The target is a DUF3459 domain-containing protein from Mediterraneibacter, possibly a single domain of it.

Target sequence: MKSAKRERKYRKRLDTILNFYKKLIQLRKKLPVIANGTIRFLDEESEGVIGYVRELEGTKLVVLCNLCEEENKVVWQSEWDSYELLLGNYSDGKVDGTLRPYECKVMRSI

Starting nanobody binder, numbered sequentially along the chain: QVQLVESGGGLVQAEGSLRLSCLVSGDEFNTYAVGWYRQAPGKQREFVARILSNGNILYADSVRGRFTISKDNSKKTLYLQMGSLQPEDTAVYYCRLASIDDYWGQGTQVTVSS

Computed backbone of the complex, before any changes:
């Protein structure tokens, strides 16, 4: 039935977000900006997207997560074009202003 | 575990060319930024060139126009084509894969004679 297939699809995608979050918690030990940095949320008008910036001593870390099964766009800031992807739950490493279903990524300045 | 192995270094005369290669083990090569750094005797390691996950390429000002970075995802190999080499380019060149674990190769020596 459609609801059972849809529920299995959602469950797999939610598990992907949970695994991403587990890795992000482990990053705390390696990255002082996660443990001690300031935090500023981005684009609070997007209900399905969580975005925030951590900053410590000139290092910025941008976290973007799409909590929806629909594709969402973020307000892309030009400085992010030079940031390095540190962690993502899609294996192709695509980094642009579009977040695919349940896509999460962490990017670092410099 | 990701491993990076550089090759292609050597002795070359000024104005000469060399092509460096870096073989990367693991699928992380296709996901994360890869790049080249170098360290001259008595100096700190410095950025040379990198390819970001989005495909954008960045060069240090000192090598722009002379060096070309590229990669072959099917071979998991990163390249640095170095042209118009100068004695100041003499260094150990390191391959880097920039993820949360930040992997480095052991380096390959490039020596440019005047």
């Amino acid at each position: 039935m459609k609801s059972a297939k849809r529920e299995r699809k959602y469950r797999k995608r939610l598990d992907t977000i949970l695994n991403f979050y587990k890795k992000l918690i482990q990053l705390r030990k390696k990255l002082p900006v996660i443990a001690n940095g300031t935090i500023r949320f981005l684009d609070e008008e997007s209900e399905g997207v969580i975005g925030y910036v951590r900053e410590l001593e000139g290092t910025k870390l941008v976290v973007l997560c799409n909590l929806c099964e629909e594709e969402n766009k973020v307000v892309w800031q030009s400085e992010w074009d030079s940031y390095e992807l540190l962690l993502g739950n899609y294996s192709d490493g695509k980094v642009d202003g579009t977040l695919r279903p349940y896509e999460c990524k962490v990017m670092r300045s410099i | 575990q990701v491993q990076l192995v550089e090759s292609g270094g050597g002795l070359v005369q000024a104005e000469g060319s060399l092509r460096l290669s870096c073989l990367v083990s693991g699928d992380e090569f296709n996901t994360y930024a890869v790049g080249w750094y170098r360290q001259a005797p008595g100096k700190q390691r410095e950025f040379v060139a990198r390819i970001l996950s989005n495909g954008n390429i960045l060069y240090a000002d000192s090598v722009r126009g002379r060096f070309t970075i590229s990669k072959d995802n099917s071979k998991k190999t990163l390249y640095l084509q170095m042209g118009s080499l100068q004695p100041e380019d003499t260094a150990v060149y390191y391959c880097r894969l920039a993820s949360i674990d930040d992997y480095w190769g052991q380096g390959t020596q490039v020596t440019v004679s005047s």

All structures and binding effects described here are computed, and none is measured.

## Ser53Asp/Arg96Glu

The starting binder is the baseline. Its Ser53 in CDR2 touches target Leu85 and Val95, while Arg96 in CDR3 forms a salt bridge with target Glu84 and lies near target Arg108. Would Ser53Asp/Arg96Glu make it bind any differently?

Yes, more weakly, according to the prediction, and no reliable pose emerges. Reversing the charge at 96 probably turns attraction to Glu84 into repulsion, though burying Asp53 could also be costly.

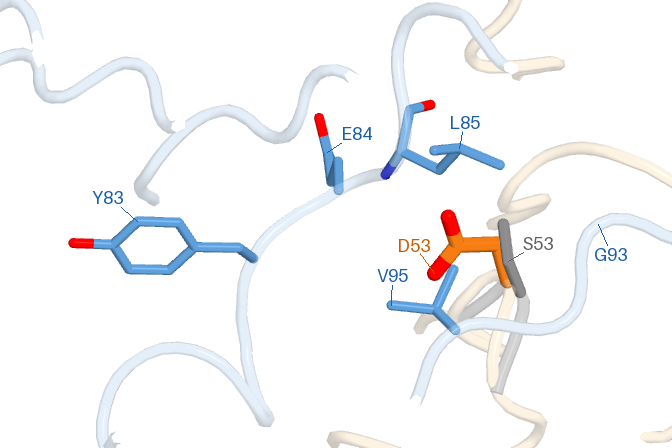
Ser53Asp (old side chain gray, new orange) is overlaid on the baseline pose near target Glu84, Leu85 and Val95 (blue). Throughout, dashed lines are the polar contacts of just the one model drawn; some don't hold up in repeat predictions, and the text doesn't count them.

## Ile100Tyr

Binder Ile100 in CDR3 rests against Leu27 on a target helix and shares a backbone hydrogen bond with target Leu86. Does Ile100Tyr strengthen or weaken the complex?

It is predicted to weaken it, leaving the binder's placement uncertain. A rigid aromatic ring may fit poorly between the helix and the strand.

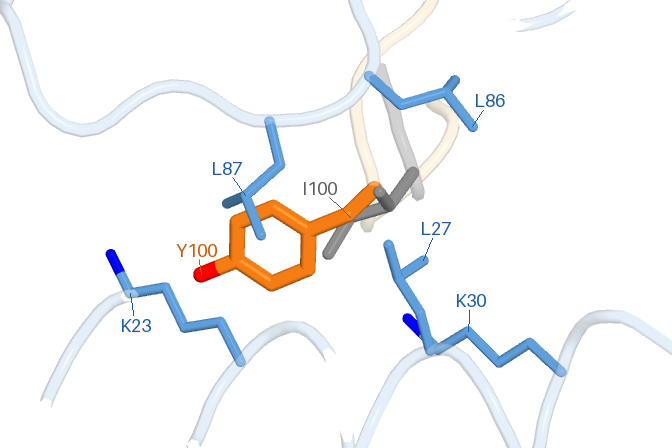
Ile100Tyr is shown with target Lys23, Leu27, Leu86 and Leu87.

## Tyr32Trp/Ala33Gln

In CDR1, binder Tyr32 lies on Leu85 and Leu86 of a target strand, and Ala33 grazes target Glu84. How does Tyr32Trp/Ala33Gln change binding?

It erodes predicted binding, and the model settles on no clear pose. Both swaps add bulk close to the strand, so crowding is plausible, but neither can be blamed individually.

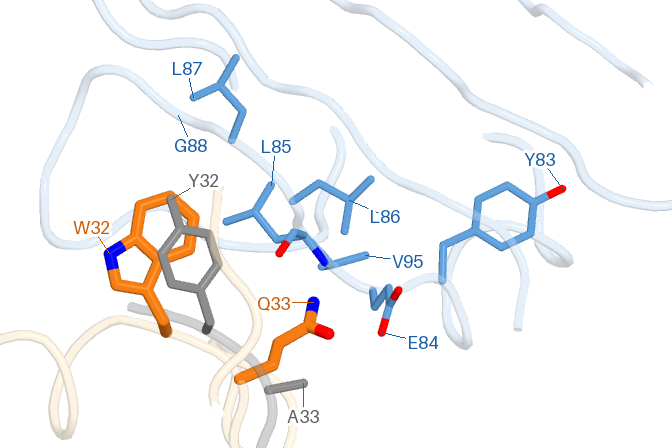
Tyr32Trp/Ala33Gln is shown along the target strand from Glu84 to Gly88.

## Ile100Glu

Binder Ile100 offers a purely hydrocarbon side chain to target Leu27. Is the Ile100Glu variant going to bind worse?

Yes, worse in the model, with no dependable pose. Although target lysines are nearby, a carboxylate probably pays too much for shedding water among leucines.

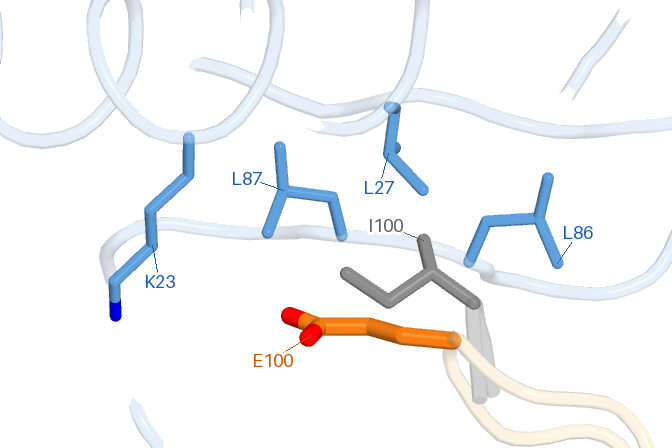
Ile100Glu is shown with target Lys23, Leu27, Leu86 and Leu87.

## Leu52Met/Asn54Asp

In CDR2, binder Leu52 touches target Ser82, and Asn54 touches target Val95. Would Leu52Met/Asn54Asp shift binding away from the baseline?

Yes, toward weaker computed binding, without a trustworthy pose. Asp54 brings negative charge toward a region containing target Asp81, and Met52 may fit awkwardly. Either could be responsible.

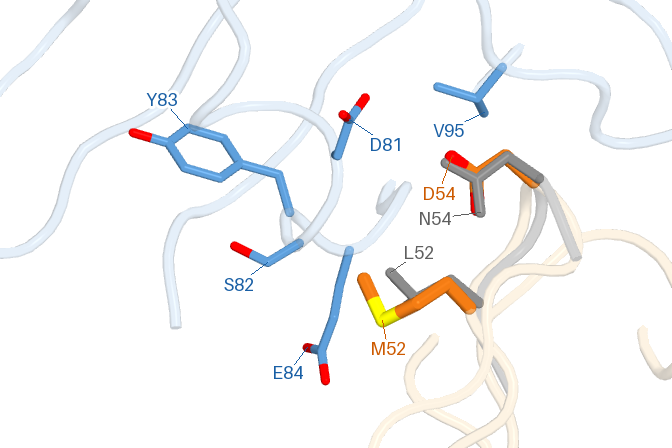
Leu52Met/Asn54Asp is overlaid on the baseline pose near target Asp81, Ser82 and Val95.

## Ala98Leu

Binder Ala98 in CDR3 only brushes target Glu84 and Leu85. Does Ala98Leu tighten or loosen the complex?

The prediction is a looser complex with an unresolved pose. A light contact need not mean spare room, and leucine may crowd Glu84, the partner of binder Arg50 and Arg96.

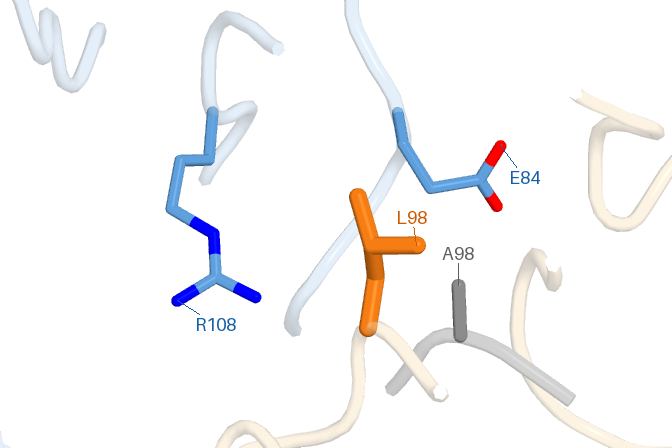
Ala98Leu is shown with target Glu84 and Arg108.

## Leu52Ile

Binder Leu52 leans on target Ser82. What does Leu52Ile, which just moves a branch in the side chain, do to binding?

It reduces modelled binding, and no convincing pose is found. Branching next to the backbone might disturb CDR2, but there are no contacts to confirm this.

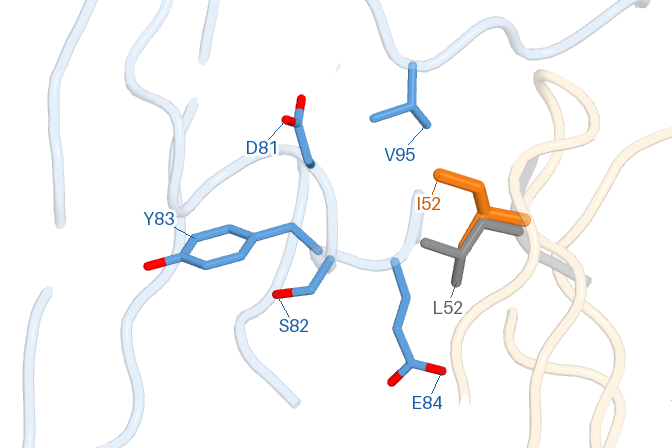
Leu52Ile is shown with target Asp81, Ser82 and Glu84.

## Ile100Ser

Binder Ile100 meets target Leu27 with its side chain and target Leu86 with its backbone. Will the Ile100Ser variant bind worse?

Yes, it is expected to, and its pose is uncertain. Serine could still make the backbone bond, so the likely loss is hydrophobic contact with Leu27.

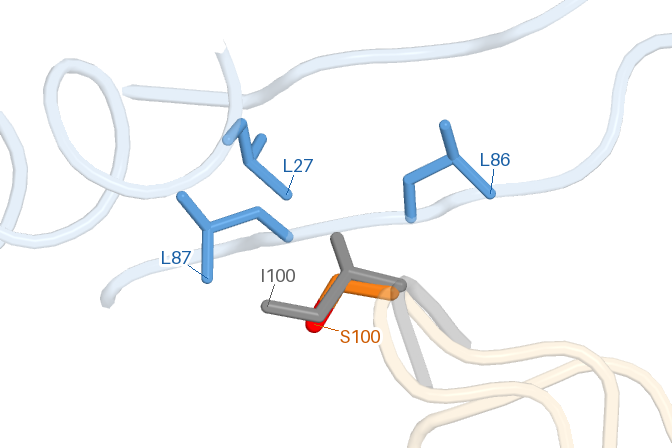
Ile100Ser is overlaid on the baseline pose beside target Leu27, Leu86 and Leu87.

## Leu52Asn

Binder Leu52 presents a nonpolar group to the polar target Ser82. Would Leu52Asn bind any differently from the baseline?

Yes, more weakly by prediction, with no firm placement. Making this side chain polar at roughly the same size does not appear to help, though the cause is unclear.

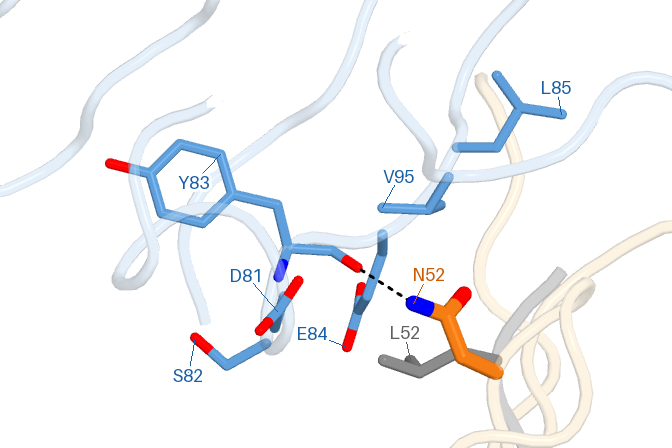
Leu52Asn is shown with target Asp81, Ser82, Tyr83 and Glu84.

## Arg50Lys

Binder Arg50 in CDR2 both presses against target Glu84 and forms a salt bridge with it. Does Arg50Lys strengthen or weaken the complex?

It strengthens the modelled complex, and this design becomes the baseline. Lys50 keeps the salt bridge without the additional packing. Its smaller tip may be easier to accommodate where binder Arg96 also reaches for Glu84.

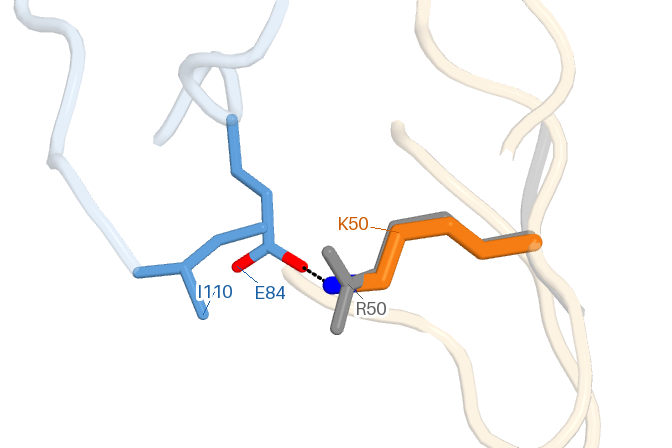
Arg50Lys is shown with target Glu84 and Ile110.

## Asn54Pro/Asp101Leu

Binder Asn54 now hydrogen bonds to the backbone of target Asp81, and Asp101 in CDR3 forms a salt bridge with target Lys30. How does Asn54Pro/Asp101Leu affect binding?

It erodes computed binding. Pro54 rests on Val95 and Leu101 on Lys30, replacing both polar interactions, and binder Asn56 also loses its bond to the Asp81 backbone. The new packing apparently cannot cover these losses, although each swap's share is unknown.

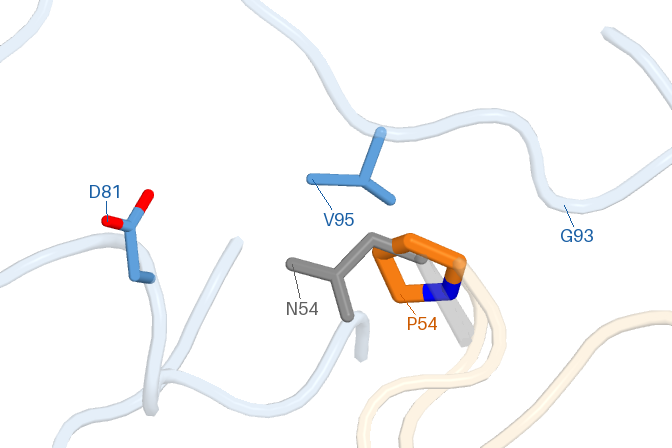
Asn54Pro is shown with target Asp81, Gly93 and Val95.

## Ile100Met

Binder Ile100 still sits against target Leu27, its backbone bonded to target Leu86. Is the Ile100Met variant going to bind worse?

No, it is predicted to bind better, and it becomes the baseline. Met100 preserves both interactions and also reaches target Lys23. A long, flexible, nonpolar chain seems to follow the helix surface in a way that rigid tyrosine, charged glutamate and short serine cannot.

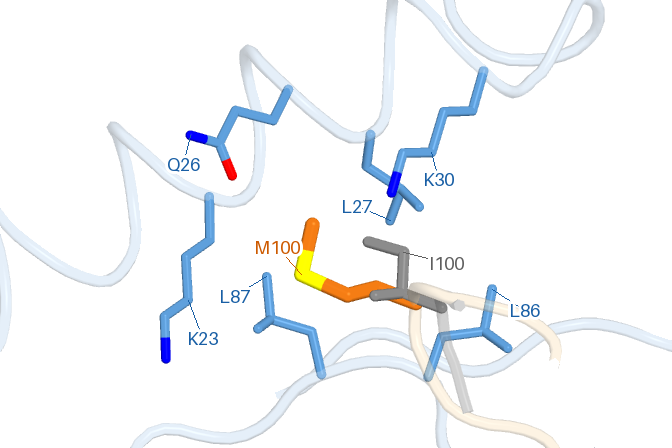
Ile100Met is shown with target Lys23, Gln26, Leu27 and Leu87.

## Tyr32Glu

The ring of binder Tyr32 covers target Leu85 and Leu86. Would Tyr32Glu alter binding relative to the baseline?

Yes, predicted binding is far weaker, and the pose is no longer reliable. The swap removes a broad packing surface and puts a charge against leucines, both probably costly.

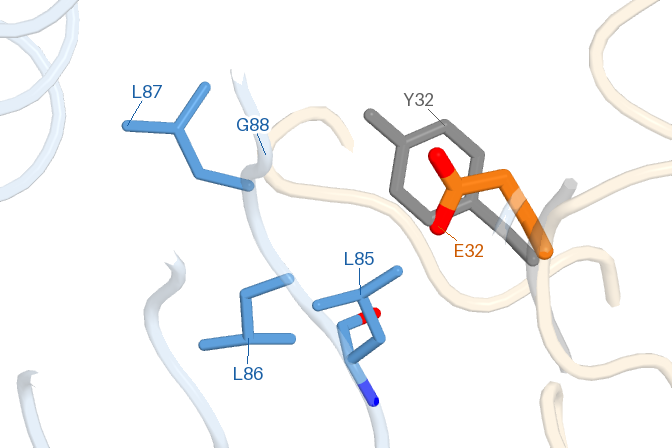
Tyr32Glu is overlaid on the baseline pose beside target Leu85, Leu86, Leu87 and Gly88.

## Ser53Thr

Binder Ser53 contacts target Leu85 in the baseline. Does the extra methyl group of Ser53Thr strengthen or weaken the complex?

It weakens it in the calculation. Thr53 touches Gly93 and Val95 in a target loop instead of Leu85, which suggests that even slight added bulk nudges this residue off the strand.

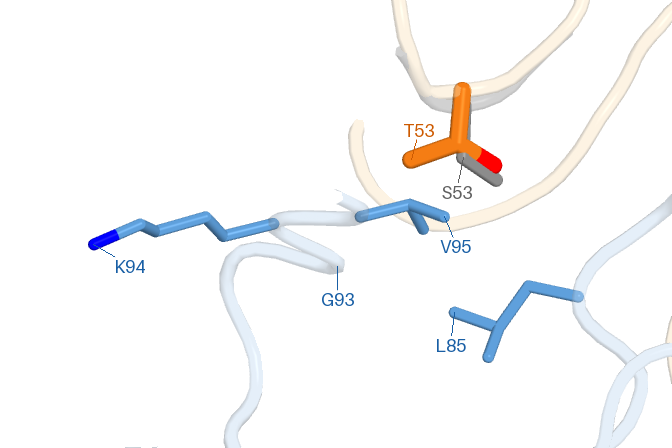
Ser53Thr is shown with target Leu85, Gly93, Lys94 and Val95.

## Tyr32Ile

Binder Tyr32 provides an aromatic contact with target Leu85 and Leu86. How does the aliphatic swap Tyr32Ile change binding?

It sharply erodes predicted binding and leaves no credible pose. Hydrophobicity alone seems insufficient. With glutamate and the tryptophan-containing design also faring worse, tyrosine's particular shape, and perhaps its hydroxyl, appears to matter.

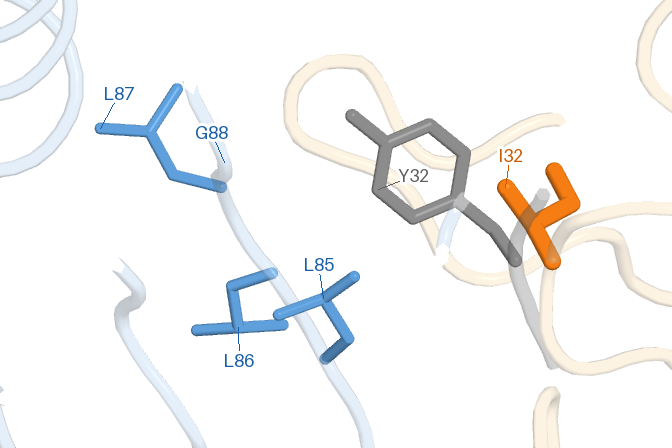
Tyr32Ile is shown with target Leu85, Leu86, Leu87 and Gly88.

## Ser99Tyr/Asp102Glu

In CDR3, binder Ser99 skims target Leu85 and Leu86, and Asp102 hardly reaches target Arg108. Will the Ser99Tyr/Asp102Glu variant bind worse?

No, better in the model, and both swaps enter the baseline. Tyr99 hydrogen bonds to target Lys23, and Glu102 forms a salt bridge with Lys30 as binder Asp101 gives its own up. Binder Thr31 also gains packing against target Ser91, while Tyr32 adds contact with Leu87 and a hydrogen bond to the Gly88 backbone. The longer side chains may reach the helix while letting CDR1 settle closer, but their contributions cannot be separated.

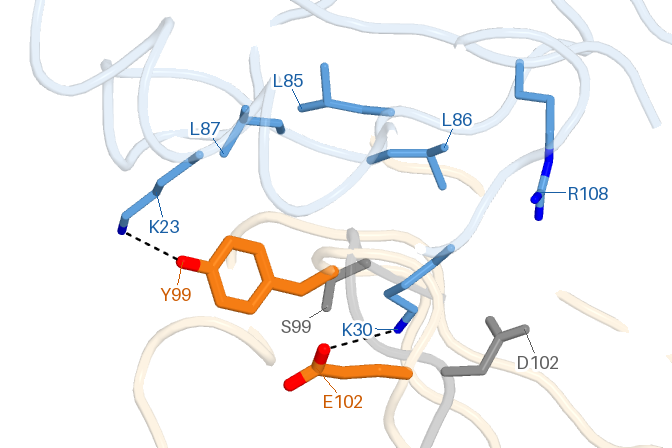
Ser99Tyr/Asp102Glu is shown with target Lys23, Lys30, Leu86 and Arg108.

## Asn54Tyr

Binder Asn54 holds a hydrogen bond to the backbone of target Asp81. Would Asn54Tyr leave the binder binding any differently?

Yes, more weakly, the model predicts. Tyr54 lies along target Gly93, Lys94 and Val95, and binder Ser53 gains a hydrogen bond to the Gly93 backbone. However, the Asp81 bond goes, as does one between the backbone of binder Met100 and target Lys30. Those losses may outweigh the wider contact with the loop.

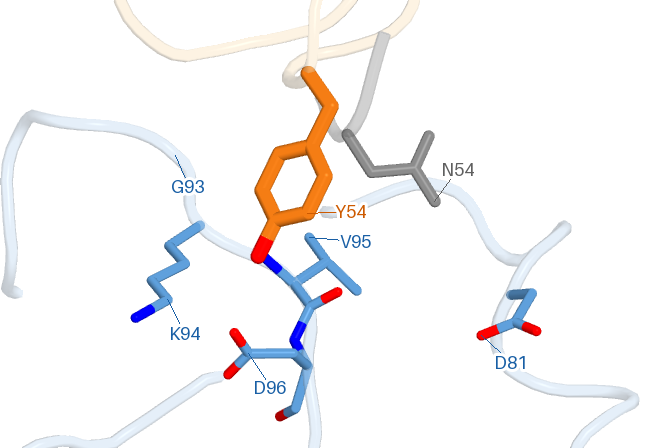
Asn54Tyr is shown with target Asp81, Gly93, Lys94 and Val95.

## Leu52Ser

Binder Leu52 now sits against target Ser82 and Glu84. Does Leu52Ser strengthen or weaken the complex?

It is predicted to strengthen it, and the swap is kept. Ser52 itself makes no lasting target contact. Binder Asn54 leaves Asp81 to pack against Val95 and hydrogen bond to its backbone. The backbone of binder Asp101 gains a hydrogen bond to target Arg108, while Glu102 loses its salt bridge with Lys30.

A small residue may give the binder room to reseat itself, which methionine, isoleucine and asparagine would not. Those were tried on an earlier baseline, however, so the comparison is imperfect.

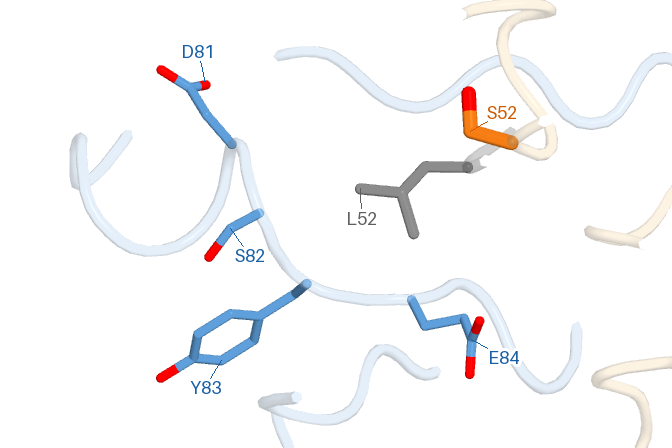
Leu52Ser is shown with target Asp81, Ser82, Tyr83 and Glu84.

## What the target asks of a binder

Which design comes out best overall?

It is the one carrying Arg50Lys/Leu52Ser/Ser99Tyr/Ile100Met/Asp102Glu, with far better predicted binding than the starting nanobody and a confidently modelled interface.

Its sequence is: QVQLVESGGGLVQAEGSLRLSCLVSGDEFNTYAVGWYRQAPGKQREFVAKISSNGNILYADSVRGRFTISKDNSKKTLYLQMGSLQPEDTAVYYCRLAYMDEYWGQGTQVTVSS

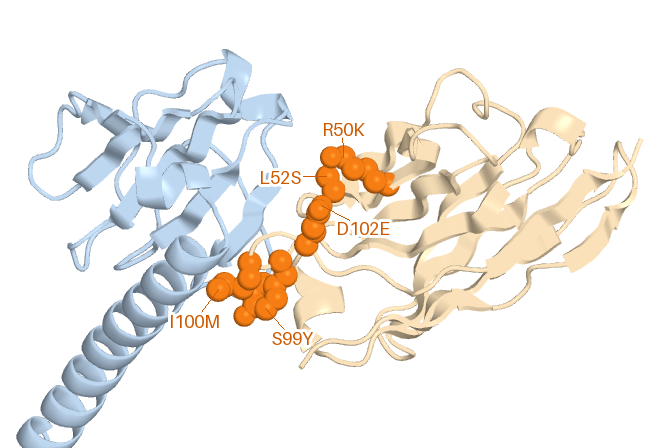
The final complex shows the target in pale blue and the binder in pale orange, with side chains that differ from the start as orange spheres.

Which positions carry the interface, and what do the predictions favor there?

The core is the target strand from Glu84 to Gly88 and the neighboring helix. The predictions favor tyrosine at binder position 32, covering Leu85 through Leu87 and bonding to the Gly88 backbone. At binder position 100 they favor flexible, nonpolar methionine, which ends up touching Lys23, Gln26, Leu27 and Leu87 while its backbone pairs with Leu86.

Around this core, they favor complementary charges and hydrogen bonds. Binder Lys50 and Arg96 pair with target Glu84, and Asp101 finally pairs with target Arg108. Binder Tyr99, favored together with Glu102, bonds to target Lys23. Small or compact polar residues suit CDR2: Ser52 seems to leave room, while Ser53 and Asn54 bond to the target backbone at Gly93 and Val95. Binder Thr31 does likewise at Ser91.

What do the predictions argue against?

They disfavor replacing binder Tyr32, putting an aromatic, acidic or tiny residue at 100, and adding bulk at 53, 54 or 98. On the less certain evidence of paired swaps, they also disfavor enlarging Ala33, reversing the charge of Arg96, and trading the polar interactions of Asn54 and Asp101 for nonpolar contact.